# Fitting a helical minibinder to lactoylglutathione lyase

This site on a bacterial lactoylglutathione lyase poses a mixed chemical problem. Aspartates sit beside a helix surface of alanines, threonines and leucine, so a binder has to cover nonpolar atoms while accommodating charged and polar groups that are otherwise content in water.

Here an 83-residue minibinder meets that surface with its helices 3 and 4. Each new design adds mutations to the best one so far, called the working design. All structures and binding outcomes come from computational predictions of the complex, and none is measured.

Target sequence: MRYLHTMVRVKDLDASLAFYTTLFGLEEIRRHENEKGRFTLVFLAARDDLDRARSEKAPCLELTYNWDTEDYSGGRNFGHLAYEVDDIYAICQKLMENGITINRPPRDGNMAFVRSPDGISIEILQKGSPLPAAEPWASMGNTGVW

Starting binder: QITLREALDRFLARNPDADKEAMERTLADIERLAVNASPSLRRFTRYIAKIIDETDDPRIAADLLARLRRSARRDLERRRRRQ

This is the structural model for those sequences.
Amino acid sequence: MRYLHTMVRVKDLDASLAFYTTLFGLEEIRRHENEKGRFTLVFLAARDDLDRARSEKAPCLELTYNWDTEDYSGGRNFGHLAYEVDDIYAICQKLMENGITINRPPRDGNMAFVRSPDGISIEILQKGSPLPAAEPWASMGNTGVW
Amino acid sequence: QITLREALDRFLARNPDADKEAMERTLADIERLAVNASPSLRRFTRYIAKIIDETDDPRIAADLLARLRRSARRDLERRRRRQ
């Protein structure tokens, strides 16, 4: 058995791609359009996974865009995606400077939460040891739910 | 709701070293392509306008405008095929 991907549905594909690639730093590695089924699939991979994701098609995040407008709601049972990063302060600073809410800031230099445009919860974890506490993060309060 | 034109004007005022001419040309292209824009293109335009109004990074603003121009071209092509 081998893990391939988790799929999430997106209301607006272009908005999700701007978020997950330009802002969050994933890369698009594969795309499939099905005109009969009226959907688009986009597969994204983290930078450190790109060689495996391209050669072995895993691990990935799959975005499913249905061309006919749908409303999606979360449930209590799905938790979050998680990504390990080289510098949690740098990614949170980039996201915040670009208008993304930091729902749980990295006060401990180790962990943060943000949400996608569709409200998908994303955990961000510091690779290795937690970074030394630093402002503005150490005193930053939570915003919303994650 | 801030318009894309307003957001770019504010961005350029905050970022005097940005390539104003290139960004204004890209915006003009978007506005020309987006005549009779679909609902989905209008939603994406509002999303991009909000981010451009927040960012101080010219590379991010330029990438987002380029994404929006590509989306506007696809939207126009789709609308013409239905005619």

## The middle of helix 3 and the start of helix 4

Problem: What happens when Y47V/I51K shrinks one helix 3 side chain and puts a charge on another?

Solution: Predicted affinity falls sharply. Binder Y47 originally rests against target A15 and P117, and binder I51 against target N98, but the new design has no reliable placement. Lost nonpolar contact may be the cause, though neither mutation can be singled out.

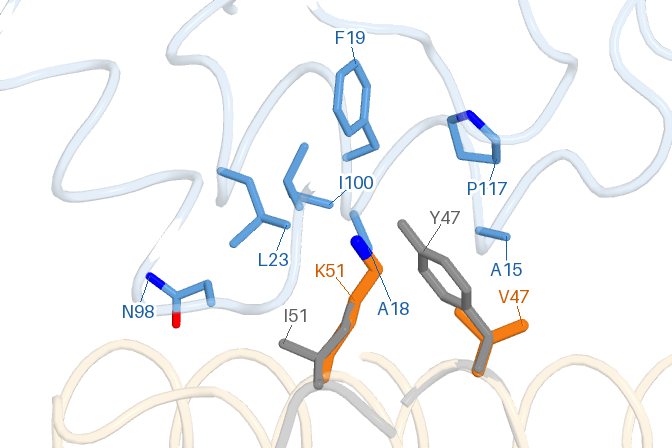
Y47V/I51K, laid onto the earlier pose near target A15, N98 and P117, with old side chains gray, new ones orange and target residues blue. Dashes in these pictures mark polar contacts in a single prediction; some don't hold up in repeat predictions, and the text doesn't count them.

Problem: How does I51N, which puts a neutral amide on helix 3, fare?

Solution: Predicted binding is much weaker, and no dependable complex emerges. This time the loss belongs to position 51 alone. Asparagine is close to isoleucine in size, which suggests that nonpolar character matters beside target N98, either for contact or for the binder's own fold.

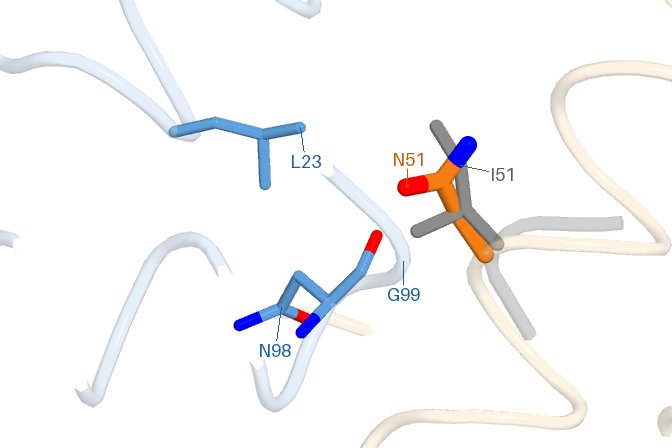
I51N beside target L23, N98 and G99.

Problem: What does I60S, a small hydroxyl side chain early in helix 4, do?

Solution: It brings a large fall in predicted affinity. Binder I60 spans target T22, L23 and N98, linking two target helices. Serine is probably too short and polar to do that, and the design cannot be placed with confidence.

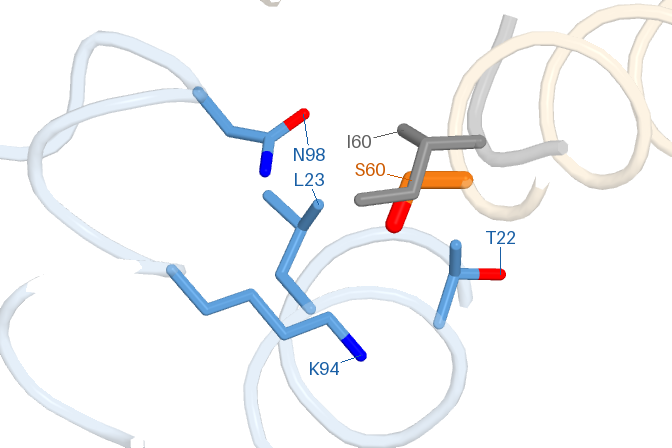
I60S with target T22, L23, K94 and N98.

Problem: What about leucine at two helix 4 positions, I60L/R67L?

Solution: Predicted binding is far weaker, so the starting binder remains the working design. Binder R67 lies against target A18 and hydrogen-bonds to target T21 and T22, bonds a leucine side chain cannot make. I60L also moves a branch point. With no trustworthy pose, the two effects stay entangled.

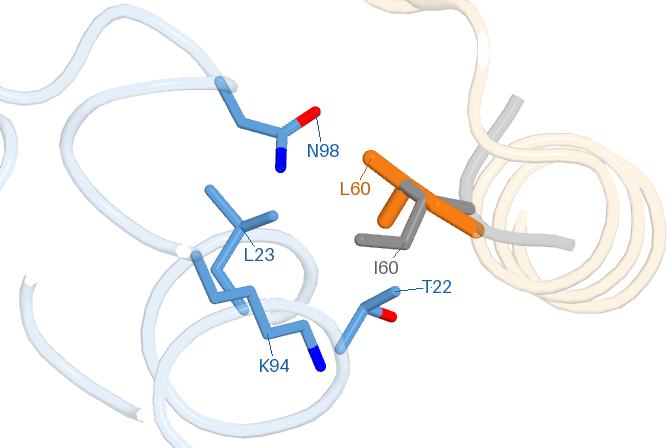
The I60L mutation among target T22, L23, K94 and N98.

## The ends of helix 3

Problem: How does E54V/R82Q, removing a charge near the end of each interface helix, change things?

Solution: Predicted affinity rises greatly, and this becomes the working design. Binder E54 touches target G99, whereas V54 settles against target N98. A compact nonpolar group may be cheaper to bury there than a carboxylate. Binder position 82 has no lasting target contact before or after, making E54V the likelier contributor, although it is not tested alone.

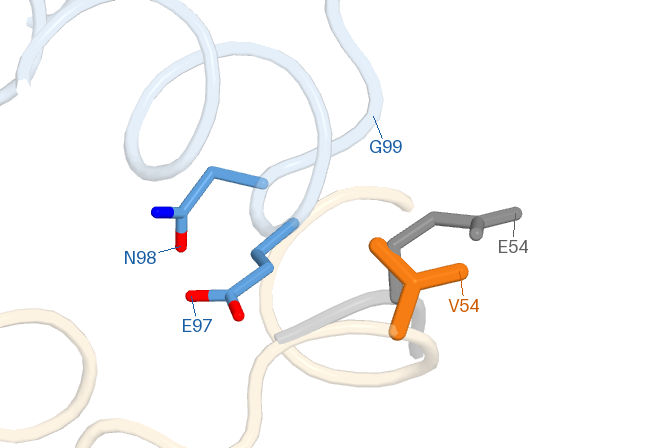
E54V next to target E97, N98 and G99.

Problem: What follows from R43P/I60V, a proline early in helix 3 and a shorter side chain on helix 4?

Solution: Predicted binding is weaker. The salt bridge from binder R43 to target D12 disappears, with proline only grazing that aspartate. Binder V60 keeps target T22 and N98 but no longer reaches L23 or K94. Either loss could matter, as could proline's tendency to disturb helices.

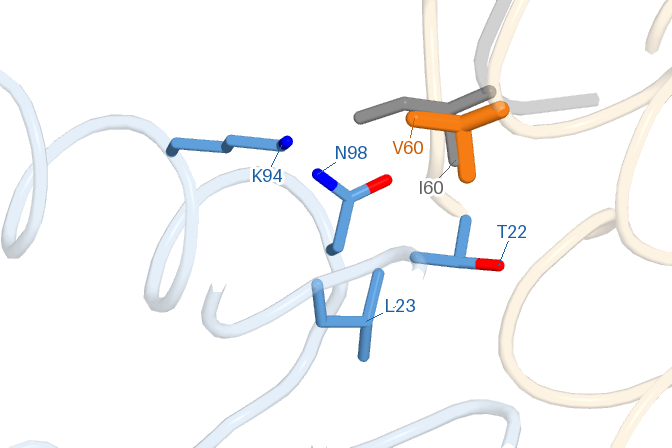
I60V facing target T22, L23, K94 and N98.

## Helix 4 and the aspartate pair

Problem: What is the effect of S71R, a long, positive side chain midway along helix 4?

Solution: Predicted affinity rises, and the mutation joins the working design. Binder S71 hydrogen-bonds to target D14, while R71 lies against D14 and forms salt bridges with both it and target D12. Charge pairing plausibly explains the gain in this setting, even though binder R43 gives up its own bridge to D12.

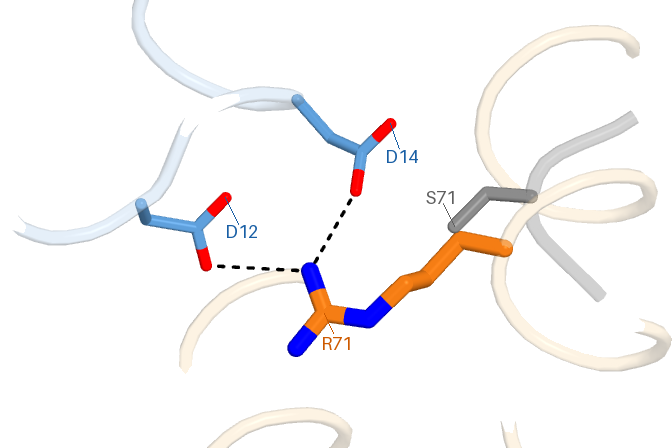
S71R with target D12 and D14.

Problem: Where does D63L/R71G, taking two charges off helix 4, lead?

Solution: It leads to weaker predicted binding. Binder L63 still touches target T22 but lacks aspartate's hydrogen bond to it, and G71 loses the salt bridges and hardly reaches target D14. Binder I60 also leaves target T22 and L23. Binder R43 regains target D12 while pressing close to the like-charged target K11, apparently too little compensation.

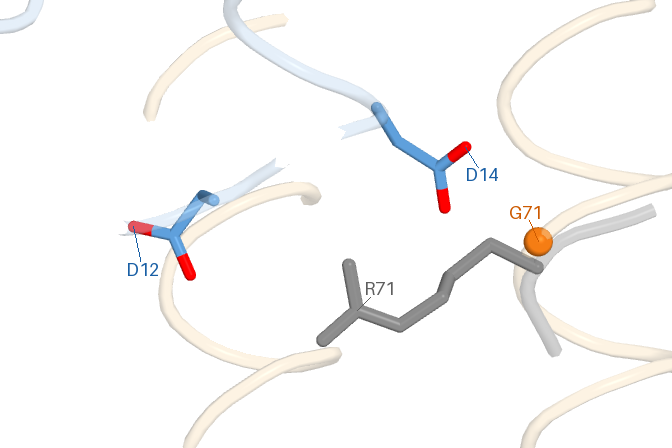
R71G opposite target D12 and D14.

Problem: How does the design respond when R67L/R71S replaces two neighbouring arginines on helix 4?

Solution: Predicted affinity falls steeply. Binder L67 retains contact with target L17 and A18 but cannot hydrogen-bond to T21 and T22, and binder S71 trades the salt bridges for a hydrogen bond to target D14. Binder D63 loses target T22, and binder Y47 loses target P117. The drop exceeds the earlier gain from S71R, suggesting that the polar tip of R67 matters.

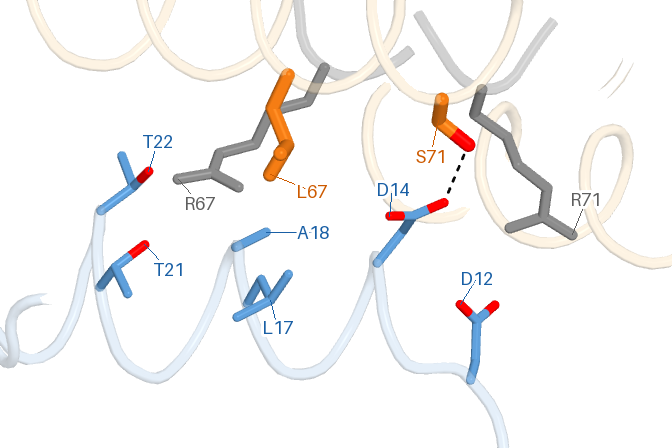
R67L/R71S along target D12, D14, L17, A18, T21 and T22.

## The aromatic pair on helix 3

Problem: What comes of F44Y/Y47R, which adds a hydroxyl to one ring and replaces the other with arginine?

Solution: Predicted binding is much weaker. Binder Y44 covers target D14 and A15 as phenylalanine does, but R47 only brushes target A15 and P117. The contacts point toward position 47, where a flat ring should suit alanine and proline better than a flexible cation, though F44Y may contribute.

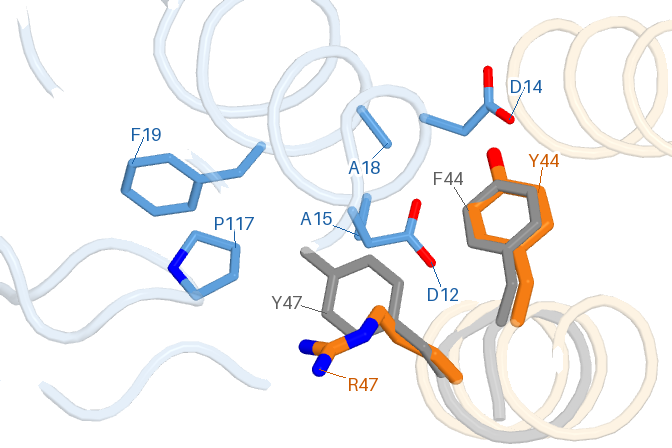
F44Y/Y47R near target D14, A15 and P117.

Problem: What does F44V do by exchanging a ring for a small branched side chain?

Solution: Predicted affinity falls. Binder V44 keeps target D14 and A15 and adds D12, and binder L64 picks up target A18. Binder R67 gains contact with target D14 but loses its hydrogen bond to target T22. These mixed changes do not clearly explain the result.

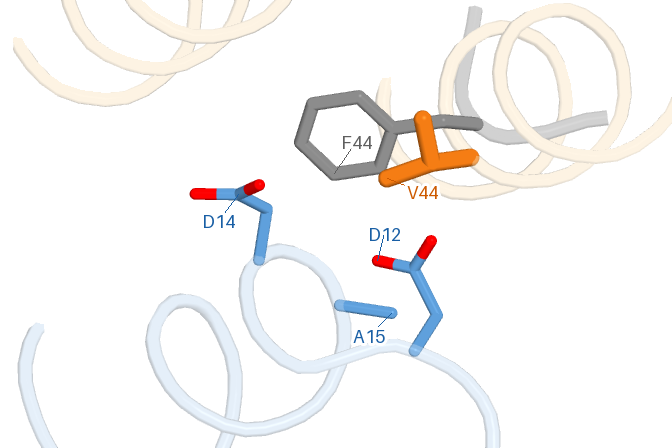
F44V beside target D12, D14 and A15.

Problem: How does Y47I, a nonpolar replacement without a ring, compare?

Solution: The design has weaker predicted binding. Binder I47 scarcely meets target A15 and loses target P117 altogether. Hydrophobicity alone seems insufficient here: tyrosine probably supplies reach and a broad face that isoleucine lacks.

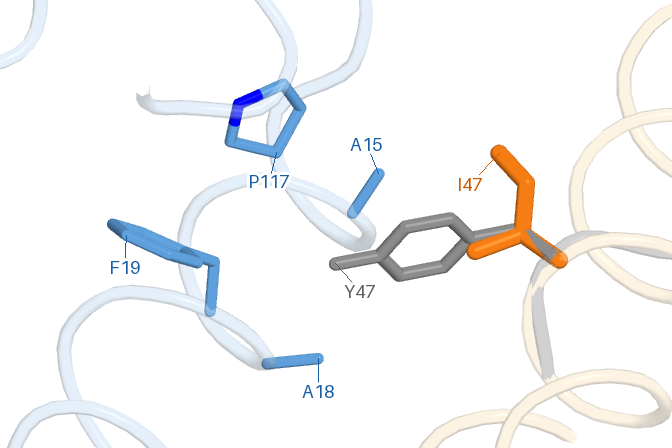
Y47I with target A15, A18, F19 and P117.

Problem: What happens when F44V/R71S shrinks side chains on helices 3 and 4 together?

Solution: Predicted binding is stronger, and both mutations enter the working design. Binder V44 sits against target D12 and D14, leaving A15, while S71 touches and hydrogen-bonds to target D14 in place of arginine's salt bridges. Binder S40 gains hydrogen bonds to target D12 and Y65. The gain comes despite binder R67 losing its bond to target T22 and binder R43 approaching the positive target K11.

Context decides the preference at position 71: arginine fares better alongside F44, and serine alongside V44. Perhaps the two smaller side chains together let the start of helix 3 settle against the target.

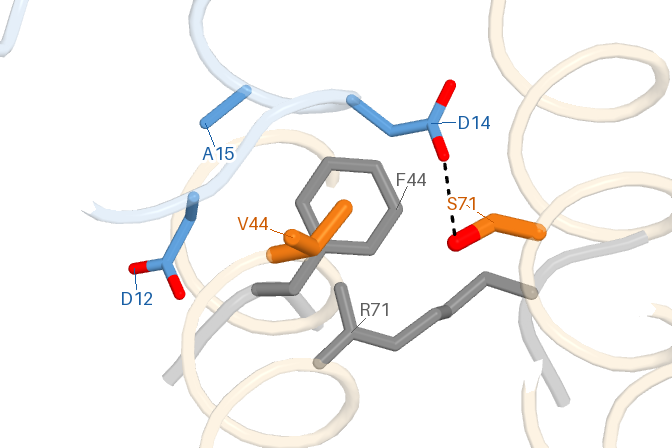
F44V/R71S around target D12, D14 and A15.

## Along the two helices and their connecting loop

Problem: What results from I48V/T55I, which trims a helix 3 residue and makes a loop residue nonpolar?

Solution: Predicted affinity falls a long way, and the binder's placement becomes uncertain. Binder I48 only skims target A18, whereas T55 hydrogen-bonds to target N98. Losing the threonine hydroxyl is a reasonable suspect, but I48V could also alter packing within the binder.

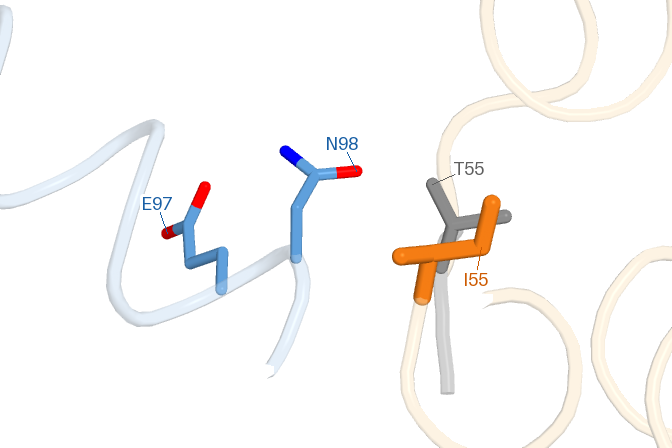
T55I next to target E97 and N98.

Problem: How does V44K/R78Q fare, adding a positive charge on helix 3 and removing one from helix 4?

Solution: Predicted binding is far weaker, with no convincing pose. Binder V44 fits against target D12 and D14, where lysine might be too long despite its complementary charge. Binder R78 pairs with target E33 and lies against target W67, and glutamine cannot keep that salt bridge. Either mutation may be responsible.

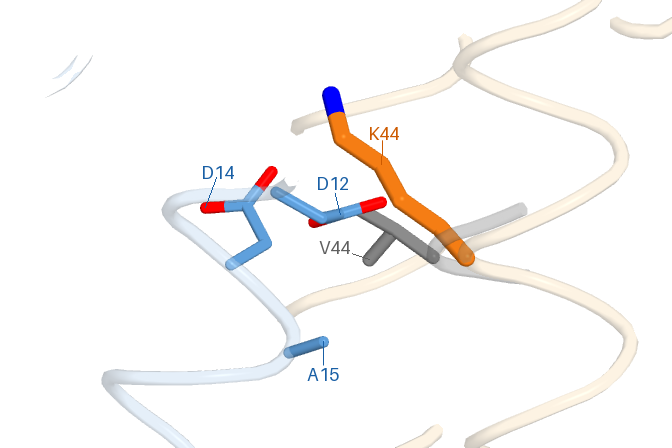
V44K facing target D12, D14 and A15.

Problem: What does S40H/L64I do, with a ring early in helix 3 and a leucine isomer on helix 4?

Solution: Predicted affinity falls sharply. Binder H40 touches target D12 but lacks serine's hydrogen bonds to target D12 and Y65, while binder I64 keeps leucine's contacts with target A18 and T22. Binder R43 also loses a hydrogen bond to target T69, and binder R67 its salt bridge to target D14. Histidine's bulk may displace this polar network, though L64I cannot be excluded.

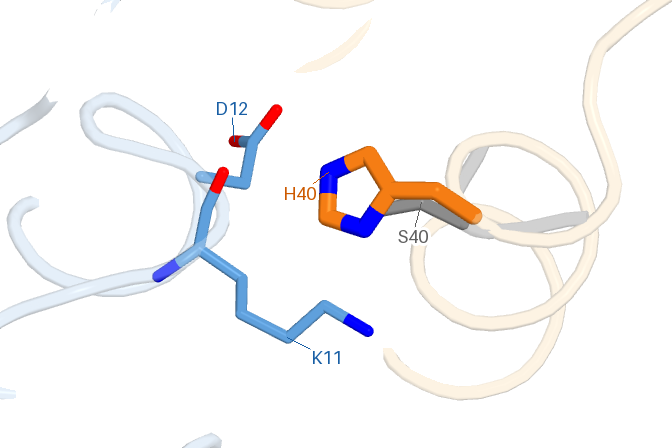
S40H near target K11 and D12, with the old binder laid onto the new pose.

Problem: What is the effect of I48H, a polar ring in the middle of helix 3?

Solution: Predicted binding is weaker. Binder position 48 stays marginal, grazing target A18 before and both D14 and A18 afterward. The cost may be indirect: binder R67 regains its hydrogen bond to target T22 but loses its salt bridge to target D14 and its packing against D14 and L17.

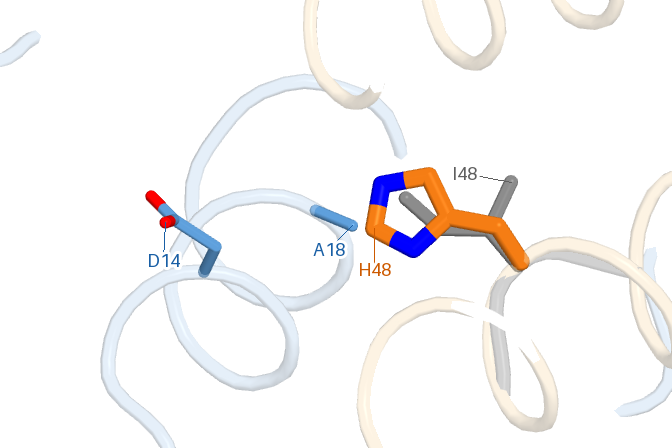
I48H with target D14 and A18.

Problem: What about I60L/L64T, changing neighbouring turns of helix 4?

Solution: Predicted affinity falls heavily, and no reliable complex is found. In the working design, binder I60 covers target T22 and L23, and L64 covers target A18 and T22. Threonine probably weakens this nonpolar strip. Both designs containing I60L fare much worse, but neither isolates it.

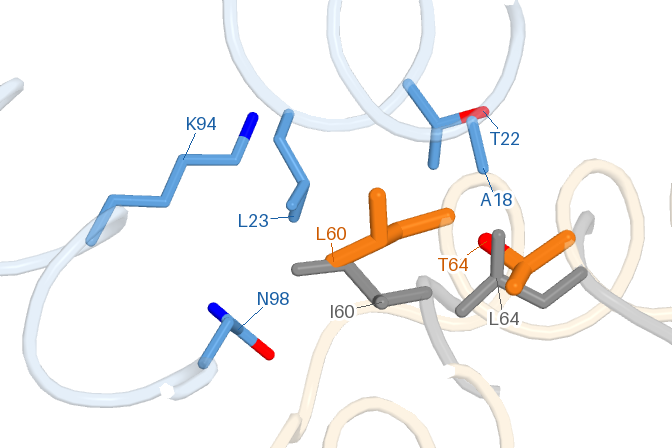
I60L/L64T across target A18, T22, L23, K94 and N98.

## The whole interface

The best design carries F44V/E54V/R82Q, with position 71 back at its original serine. Its modelled interface is confident, and its predicted binding is far stronger than that of the starting binder.

Final binder: QITLREALDRFLARNPDADKEAMERTLADIERLAVNASPSLRRVTRYIAKIIDVTDDPRIAADLLARLRRSARRDLERRRRQQ

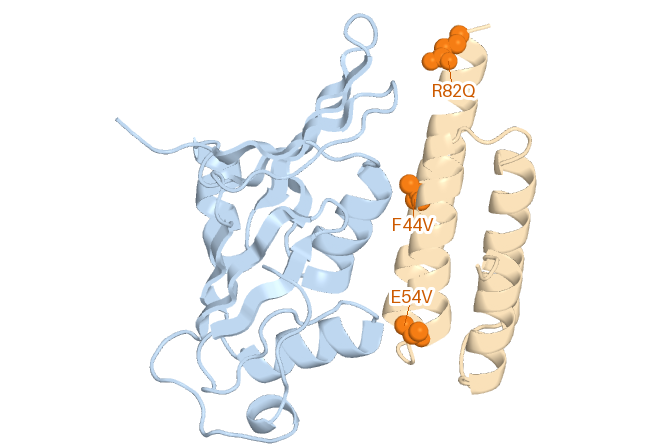
The final complex, with the target pale blue, the binder pale orange and the side chains that differ from the start as orange spheres.

Over the target's helices, the predictions favor well-fitted nonpolar contact: the ring of binder Y47 on target A15 and P117, binder I60 and L64 across target A18, T22 and L23, and probably binder V54 against target N98. They also favor isoleucine at binder position 51, although it is not among the final direct contacts.

Around that strip, the favored design supplies polar partners. Binder T55 and D63 hydrogen-bond to target N98 and T22 respectively, and binder R67 reaches target D14 and T21. Binder R43, R74, R78 and R81 pair with target D12, D14, E33 and E35, in that order. Close to the target's aspartates, the predictions prefer small side chains in combination: binder S40, V44 and S71.

The predictions argue against small polar residues at binder positions 51 and 60, histidine at 48, and losing the ring at 47. Paired mutations add more tentative warnings against leucine at 67, proline at 43, bulk at 40 and removing the hydroxyl at 55. Positions 44 and 71 are best chosen together, because the side chain favored at one depends on what sits at the other.